Side-chain preferences of a nanobody designed against FliT

The target was FliT, a flagellar protein from Gilvimarinus, and the binder was a nanobody of 118 residues. Every structure and outcome here is a prediction, with no affinity measurement behind it.

Target sequence: MTDDSTSGTADNSALARQFSLAIKASDELLQLASSERWQDFERQFRQRDALLQRIDAEVTGLLPLSEQDSVIISEKLKQLRELNDQILTVAERSKSAALGELAKDRSARKALAAYNKP

Starting nanobody: EVQLVESGGGLVQPGGSLRLSCTASGMTLIPFPMGWYRQAPGNQRELAATITDDGVTNYADSVKGRFTISRDKNTVYLQMNSLKPEDTAVYYCHLRIFLLSSPNLDYWGQGTQVTVSS

Folding the sequences together gives this model.
């Protein structure tokens, strides 16, 4: 493997690929929802959730971040958080009990460290 | 490993001022919000002020107009003016890392005592 890119970019290249896969999966979920293909949506929702967990682990393992990594990773996390909020809203508004439970479970896991302002 | 180190607490007369600082170890830029919480004896820890990595600030009503939060790279400051006895508390630096599917991560400093007395 010849690599004239910086060593930091090699690690970030794998993470960048995972961000790209998650963004693509997010767009596909929104398309499935607009077409009311809820069985396919549920399957891909679960697959995307696993990918998001892997991204979380990778980001956590890189802490604390360099200045360059901070800019790139911050932008991608913000983009995915916005897409994730849309997808959770769509999943909760579906009439599928299974999707509703998945969306509530993910929201509960996310909220555990972030309770709540009074 | 991310660590937060506070300084600047102390004893001051009512109407006085103090400036707290908090440095995240080993980093020059953190893409996540930081802030200050405080805890008086017998009370729950409460938010005083937060600042995002791009400079958006929020304040608790009890300190608005008297406290100013600012940030320079990996260091966050809290300028506390017109201090009152009810501001007496341990002040904790806080960093929140928002994750996509996992619970958010919260990092706290050791706390610095601010005492405003007679």
């Amino acid at each position: 493997m010849t690599d004239d890119s910086t060593s930091g970019t090699a690690d970030n290249s794998a993470l960048a690929r995972q961000f790209s896969l998650a963004i693509k999966a997010s767009d596909e979920l929104l398309q499935l929802a607009s077409s009311e293909r809820w069985q396919d949506f549920e399957r891909q929702f679960r697959q995307r959730d696993a990918l998001l967990q892997r991204i979380d682990a990778e980001v956590t393992g890189l802490l604390p971040l360099s200045e360059q990594d901070s800019v790139i990773i911050s932008e991608k996390l913000k983009q995915l958080r916005e897409l994730n909020d849309q997808i959770l809203t769509v999943a909760e508004r579906s009439k599928s009990a299974a999707l509703g439970e998945l969306a509530k479970d993910r929201s509960a896991r996310k909220a555990l460290a972030a309770y709540n302002k009074p | 490993e991310v660590q937060l180190v506070e300084s600047g607490g102390g004893l001051v007369q009512p109407g006085g001022s103090l400036r707290l600082s908090c440095t995240a170890s080993g980093m020059t830029l953190i893409p996540f919000p930081m802030g200050w919480y405080r805890q008086a004896p017998g009370n729950q820890r409460e938010l005083a002020a937060t600042i995002t990595d791009d400079g958006v600030t929020n304040y608790a009503d009890s300190v608005k107009g008297r406290f100013t939060i600012s940030r320079d790279k990996n260091t966050v400051y809290l300028q506390m003016n017109s201090l009152k006895p009810e501001d007496t508390a341990v002040y904790y630096c806080h960093l929140r890392i928002f994750l996509l599917s996992s619970p958010n991560l919260d990092y706290w400093g050791q706390g610095t005592q601010v005492t405003v007395s007679s």

Residues are numbered sequentially along each chain, without an antibody numbering scheme. The site on FliT comprised helical stretches from Asp49 to Thr60 and from Glu67 to Asn84, the loop between them, and the C-terminal segment from Arg106 onward. In the starting model, the nanobody's CDR3 loop lay against target Asp56 and a nearby hydrophobic patch, while CDR1 met the target around Pro64 and Ser74. Each design carried one or two nanobody mutations and was compared with the parent sequence, meaning the best one found up to that point.

1. Leu99→Tyr, in CDR3, was expected to hurt binding severely. The leucine had rested against target Asp56 and made a backbone hydrogen bond to target Lys110, whereas the mutant could not be placed on FliT with confidence. A rigid phenol ring may have been too bulky for this spot.

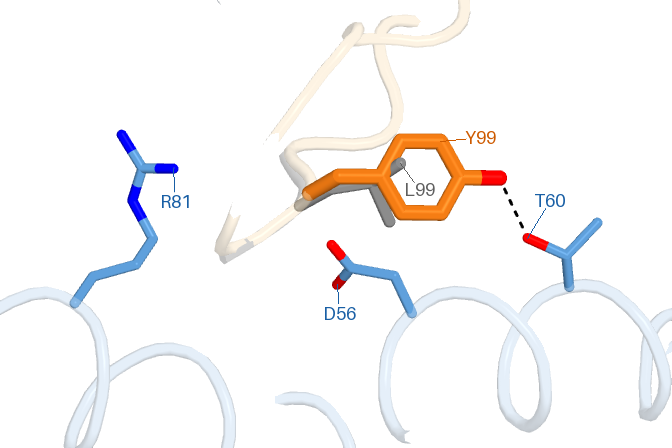
Leu99→Tyr near target Asp56, Thr60 and Arg81, with the old side chain in gray, the new one in orange and target residues in blue. Here and below, any dashes link polar atoms that lie close in one sampled model; the text goes by what most predictions agree on, which may be fewer bonds.

2. The CDR3 pair Ser101→Leu and Ser102→Arg scored far below the parent sequence. Ser101 had hydrogen-bonded to target Asp49 and Arg109, Ser102 to target Asp56, and both backbones had bonded to Asp56. No reliable complex emerged with the larger residues, although arginine might seem a natural partner for an aspartate. The loss could not be assigned to either mutation individually.

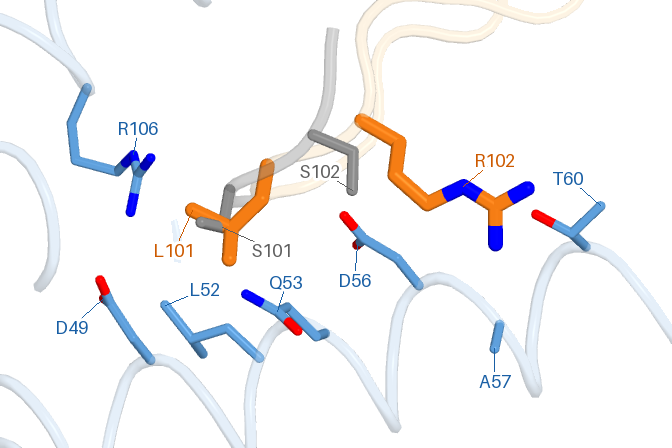
Ser101→Leu and Ser102→Arg, with target residues including Asp49, Leu52, Gln53 and Asp56.

3. With Ser102→Tyr alone, the nanobody was much less likely to bind, by the model. The serine had engaged target Asp56 through both side chain and backbone, but the tyrosine left the binding mode uncertain. Its ring perhaps could not fit while the backbone stayed close to that aspartate.

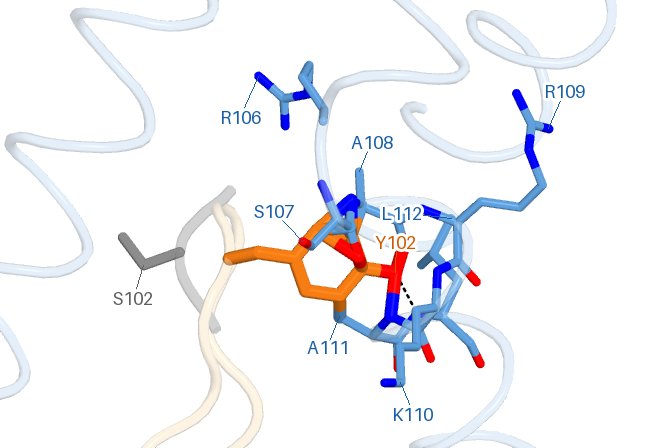
Ser102→Tyr beside the target segment from Arg106 to Leu112.

4. The predicted effect of Arg96→Gly, near the start of CDR3, was strongly negative. Arg96 had only leaned on target Ala114, yet its removal left no credible docking arrangement. So modest a contact hardly explained the loss, and the arginine may also have supported the shape of the loop.

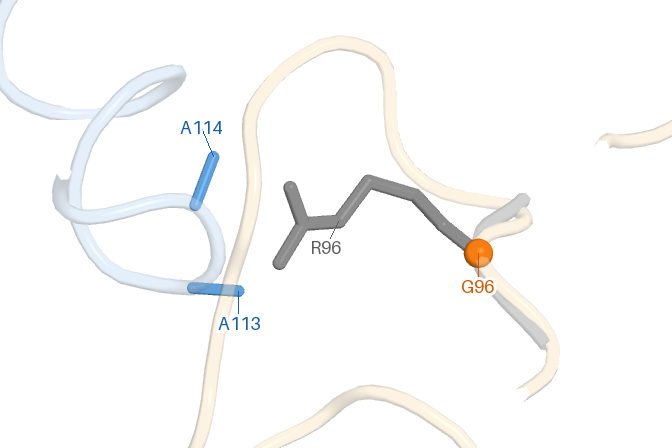
Arg96→Gly laid onto the parent's pose, with target Ala113 and Ala114.

5. Arg96→Lys was expected to reduce affinity sharply. Lysine retained the positive charge, but the contact with target Ala114 gave way to an unresolved complex. Charge alone therefore seemed insufficient, pointing to the reach or hydrogen-bonding pattern of arginine's guanidinium group.

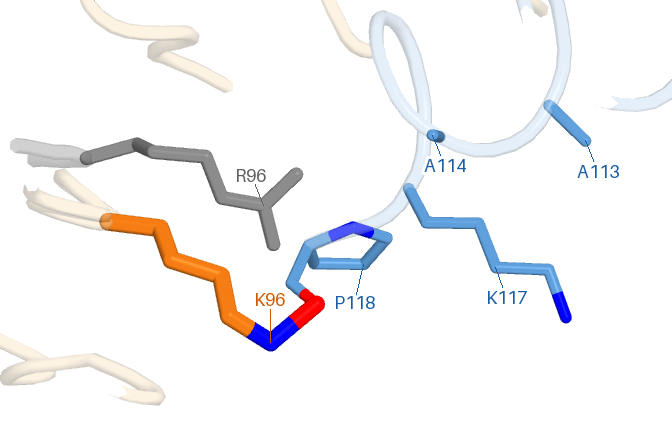
Arg96→Lys with target Ala113, Ala114, Lys117 and Pro118.

6. Asn104→Asp, in CDR3, scored above the parent sequence and took its place. The asparagine had grazed target Lys110 and Ala114, and the aspartate merely brushed target Ala113. These contacts did not account for the gain, though a negative charge plausibly suited the lysine- and arginine-rich C-terminal segment of FliT.

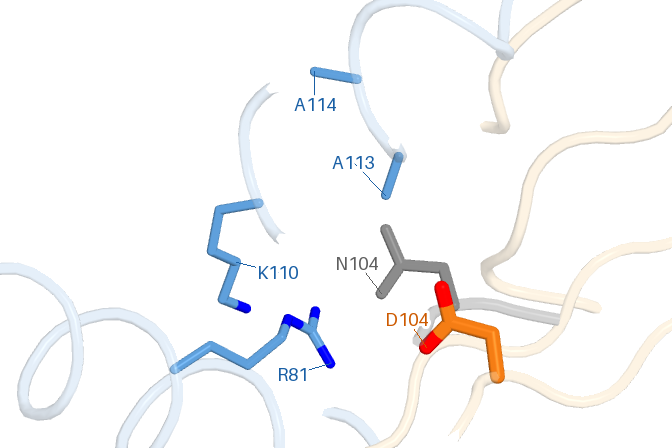
Asn104→Asp with target Arg81, Lys110, Ala113 and Ala114.

7. Thr28→Asp, in CDR1, made binding far less likely, by the model. The threonine had sat against target Glu67, and the mutant found no dependable position on the target. Repulsion between neighbouring carboxylates was the likeliest reason.

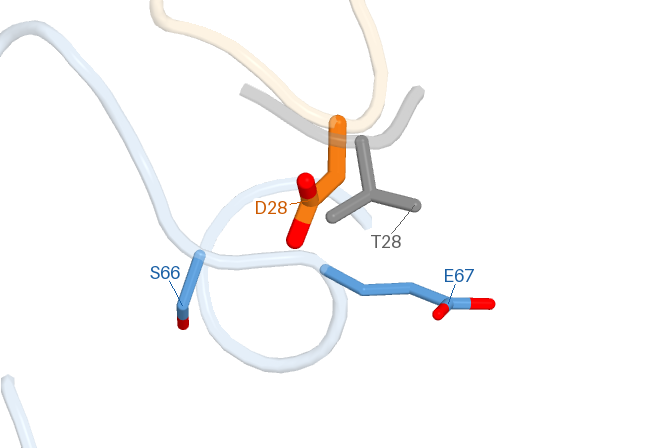
Thr28→Asp next to target Ser66 and Glu67.

8. Pro31→Gly, also in CDR1, was expected to enhance affinity and was carried forward. The proline had packed against target Ser74, which the glycine scarcely reached. However, nanobody Phe32 now met Ser74, and nanobody Ile30 met target Glu67. Freeing the backbone from the proline ring probably let these neighbours settle onto the helix.

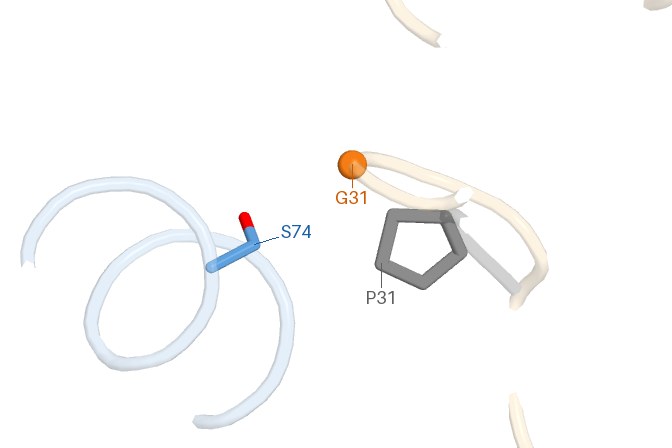
Pro31→Gly opposite target Ser74.

9. Thr50→Asn in CDR2, combined with Arg96→Asn, had a large negative predicted effect. Thr50 had no consistent partner on FliT, while Arg96 in this parent lay against target Ala113 and Tyr115. The double mutant gave no trustworthy complex. Earlier results made the loss of arginine the natural suspect, but the two mutations were not separated.

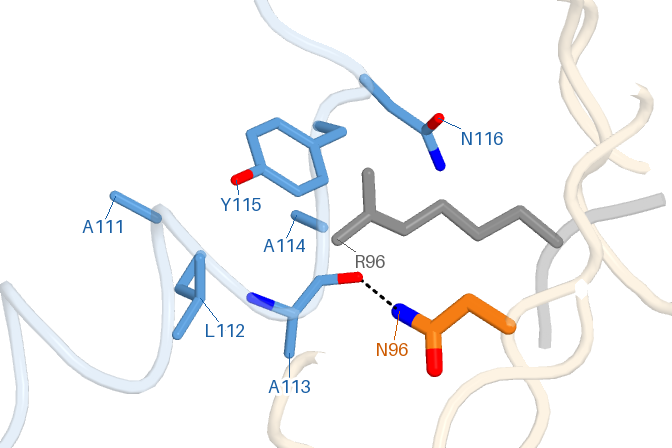
Arg96→Asn beside the target segment from Ala111 to Asn116.

10. Arg96→Phe was expected to hurt binding. The nanobody shifted, and position 96 exchanged its contacts with target Ala113 and Tyr115 for a backbone hydrogen bond to target Arg81. Nanobody Ile97, Phe98 and Leu99 found new partners in target Val59, Asp56 and Leu52, respectively. Meanwhile, Phe98 stopped packing against Arg81, and target Glu67 lost both its contact with nanobody Ile30 and its salt bridge to nanobody Lys73. Aromatic bulk apparently could not replace arginine in maintaining the original arrangement.

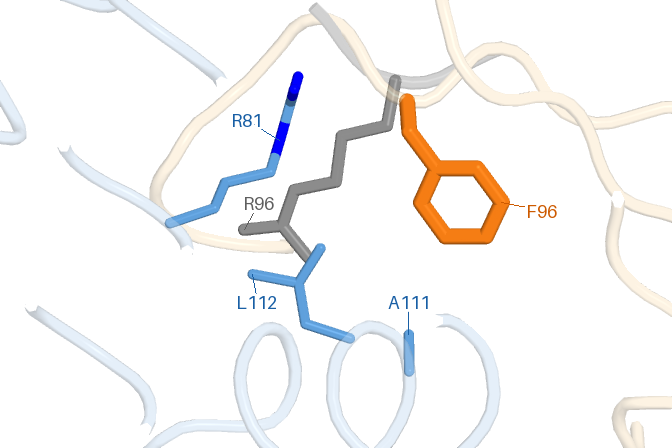
Arg96→Phe with target Arg81, Ala111 and Leu112, the old binder laid onto the new pose.

11. Thr50→Ile together with Ser101→Phe scored about level with the parent sequence, which was retained. Position 50 remained out of steady contact. Phe101 gave up the serine's hydrogen bonds to target Asp49 and Arg109, kept the backbone bond to target Asp56, and spread over target Asp49, Leu52, Gln53, Arg106 and Arg109. Elsewhere, gains included a salt bridge from nanobody Asp54 to target Lys78, while losses included the backbone bond from nanobody Leu100 to target Asn84. The exchanges seemed to cancel.

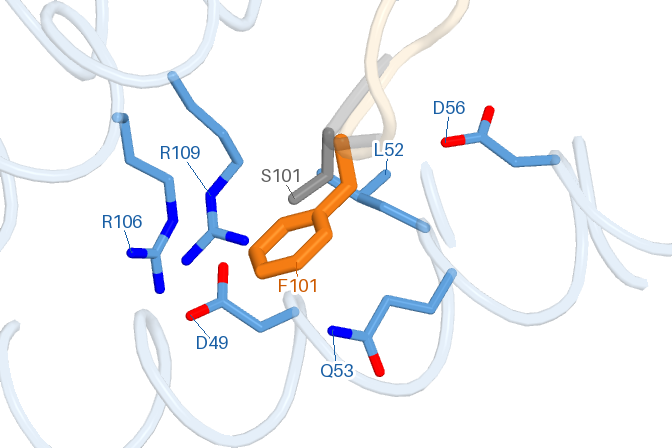
Ser101→Phe among target Asp49, Leu52, Gln53, Asp56, Arg106 and Arg109.

12. For Ser101→Trp, the predicted effect was neutral, and the mutation was not kept. The indole covered the same target residues as the phenylalanine, again replacing the serine's side-chain hydrogen bonds while preserving the backbone bond to target Asp56. Nanobody Ser102 added a backbone bond to target Lys110. Position 101 evidently had room for a large ring, but the extra surface brought no net benefit.

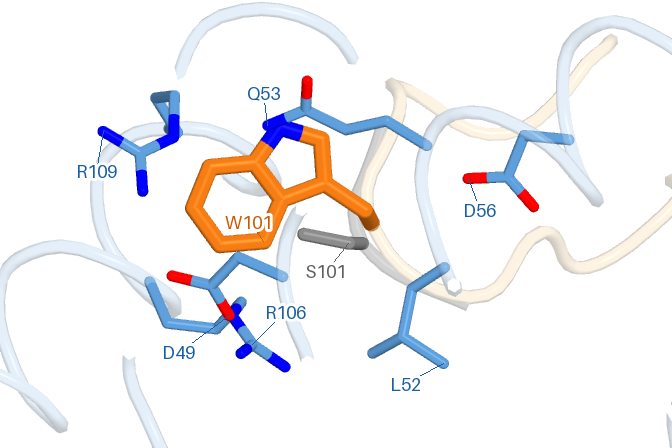
Ser101→Trp among target Asp49, Leu52, Gln53, Asp56, Arg106 and Arg109.

13. Leu100→Ile, in CDR3, was expected to reduce affinity greatly. The leucine had occupied the hydrophobic patch of target Leu52, Ile55, Leu77 and Leu80. In a shifted pose, the isoleucine lay against target Asp49, Leu52 and Gln53, keeping the backbone bond to Asp56 but losing those to Asn84 and Arg106. Nanobody Arg96 also came close to the like-charged target Arg81. Branching nearer the backbone probably kept isoleucine from reaching into the patch as its isomer had.

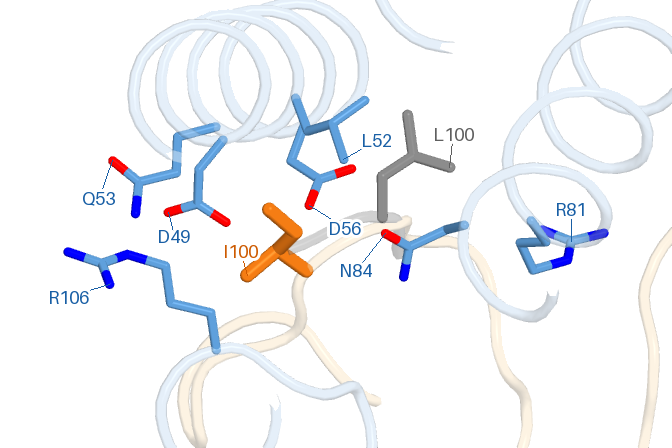
Leu100→Ile with target residues including Leu52, Asp56, Arg81 and Asn84.

14. After Leu105→Val, in CDR3, the nanobody was about as likely to bind, by the model, and the parent sequence stayed. The leucine had rested on target Thr60, whereas the shorter valine only skimmed Thr60 and Leu63. Nanobody Ser102 gained a backbone bond to target Lys110, and nanobody Pro103 reached target Leu112. Either the Thr60 contact mattered little or these gains made up for it.

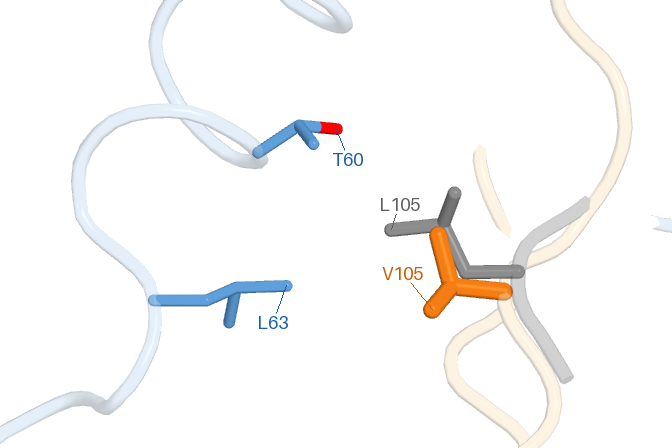
Leu105→Val near target Thr60 and Leu63.

15. Gly35→Val in CDR1, paired with Leu99→Glu, scored far below the parent sequence. Gly35 had no lasting contact with FliT, and Leu99 had lain against target Asp56. The model could not settle on a complex for the mutant. Glutamate may have been repelled by Asp56, or valine may have crowded the nanobody's own fold, and this design could not distinguish the two.

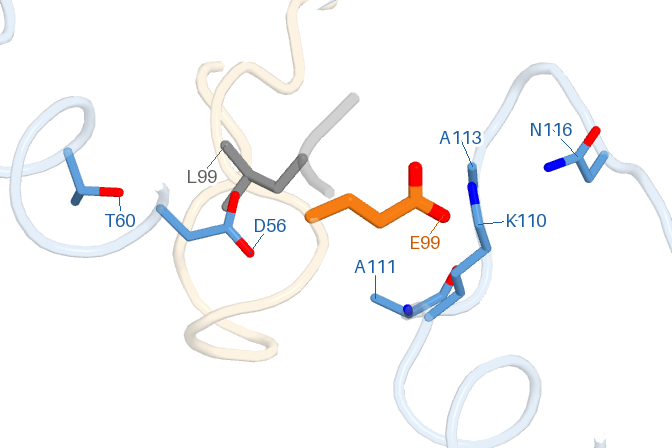
Leu99→Glu laid onto the parent's pose, with target residues including Asp56, Thr60 and Lys110.

16. Ser101→Ala with Ser102→Leu was expected to help, and the pair entered the parent sequence. The serines' side-chain hydrogen bonds disappeared, but both backbones still bonded to target Asp56. Ala101 packed against target Leu52 and Gln53, with a backbone bond to target Arg109. Leu102 packed against Gln53 and Asp56, with a backbone bond to target Lys110. Nanobody Leu100 extended its contacts to target Asp56 and Arg81, and nanobody Pro103 met target Leu112. The loop seemed to have gained nonpolar packing while staying anchored by its backbone, although neither mutation could be credited alone.

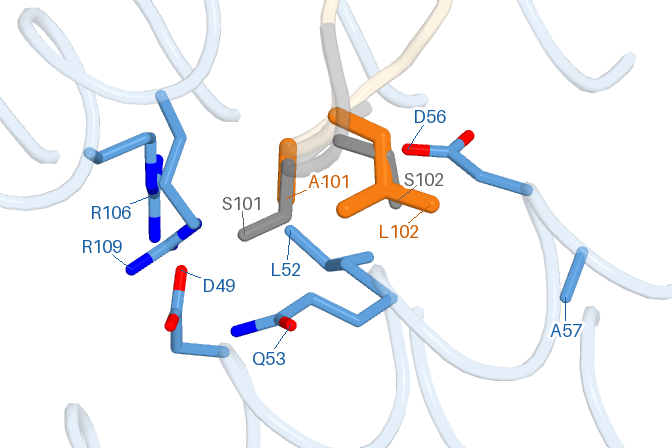
Ser101→Ala and Ser102→Leu, with target residues including Leu52, Gln53, Asp56 and Arg109.

17. Phe98→Pro, in CDR3, left the expected affinity essentially unchanged and was not adopted. Like the phenylalanine, the proline lay against target Arg81 and made a backbone hydrogen bond to it, presumably through its carbonyl. Contacts of nanobody Ile30 with target Val71 and of nanobody Trp108 with target Lys117 were lost. The aromatic ring thus appeared dispensable.

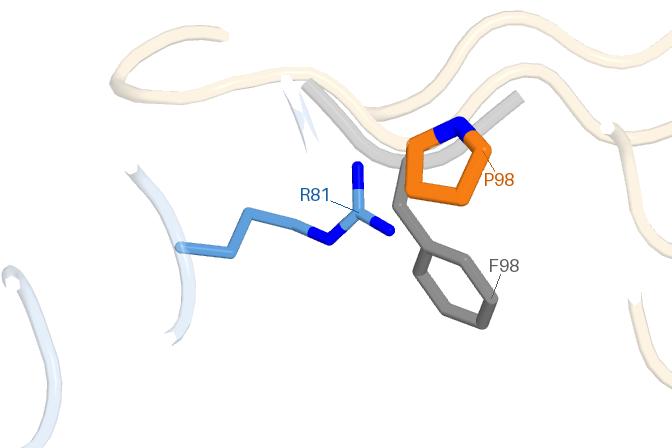
Phe98→Pro against target Arg81.

18. The predicted effect of Thr28→Asp with Ile30→Ser, both in CDR1, was strongly negative. Both original residues had touched target Glu67, and Ile30 had also covered target Val71. No convincing binding mode remained. Thr28→Asp had already been highly unfavorable by itself and may have sufficed here, so the cost of shortening Ile30 stayed unknown.

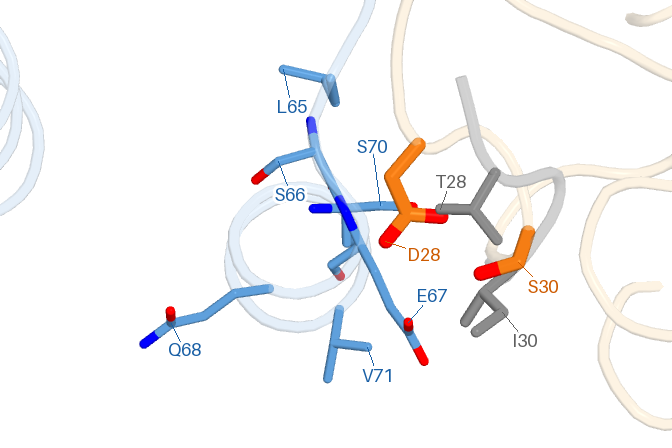
Thr28→Asp and Ile30→Ser laid onto the parent's pose, with target residues including Glu67, Ser70 and Val71.

The best sequence overall was design 16, carrying Pro31→Gly, Ser101→Ala, Ser102→Leu and Asn104→Asp. It scored far above the starting nanobody, and its interface was predicted with confidence. In that model, nanobody Asp104 formed a salt bridge with target Lys110, consistent with the charge complementarity inferred earlier.

Final nanobody: EVQLVESGGGLVQPGGSLRLSCTASGMTLIGFPMGWYRQAPGNQRELAATITDDGVTNYADSVKGRFTISRDKNTVYLQMNSLKPEDTAVYYCHLRIFLLALPDLDYWGQGTQVTVSS

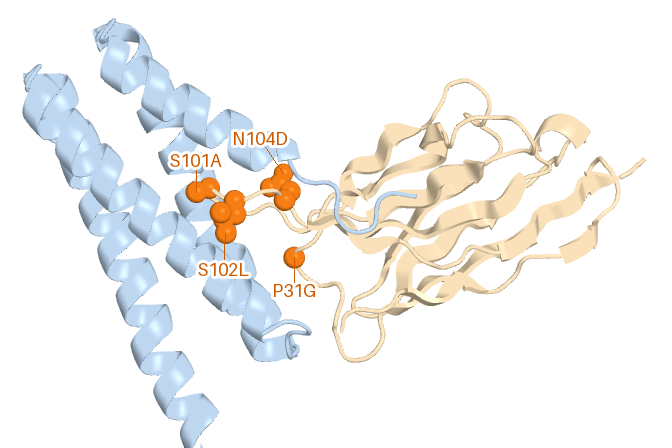
The final complex, with FliT in pale blue, the nanobody in pale orange and side chains that differ from the start as orange spheres.

Taken together, the predictions favored an interface carried by CDR3, with the backbone of residues 100 to 102 bonded to target Asp56 and with leucine at position 100 filling the patch of target Leu52, Ile55, Leu77 and Leu80. They favored leucine at 99, arginine at 96, the pairing of Ala101 with Leu102, and an acidic residue at 104 near target Lys110. In CDR1, they favored a flexible glycine at 31, with nanobody Ile30 and Phe32 against the target helix and framework Lys73 paired with target Glu67. Proline at 98, large rings at 101 and valine at 105 were tolerated without benefit.

The predictions argued against tyrosine at 99 or 102, isoleucine at 100, and every replacement tried for Arg96. They also disfavored an acidic side chain at 28, facing target Glu67. Glutamate at 99 and arginine at 102 warranted caution, though each was tested only alongside another mutation.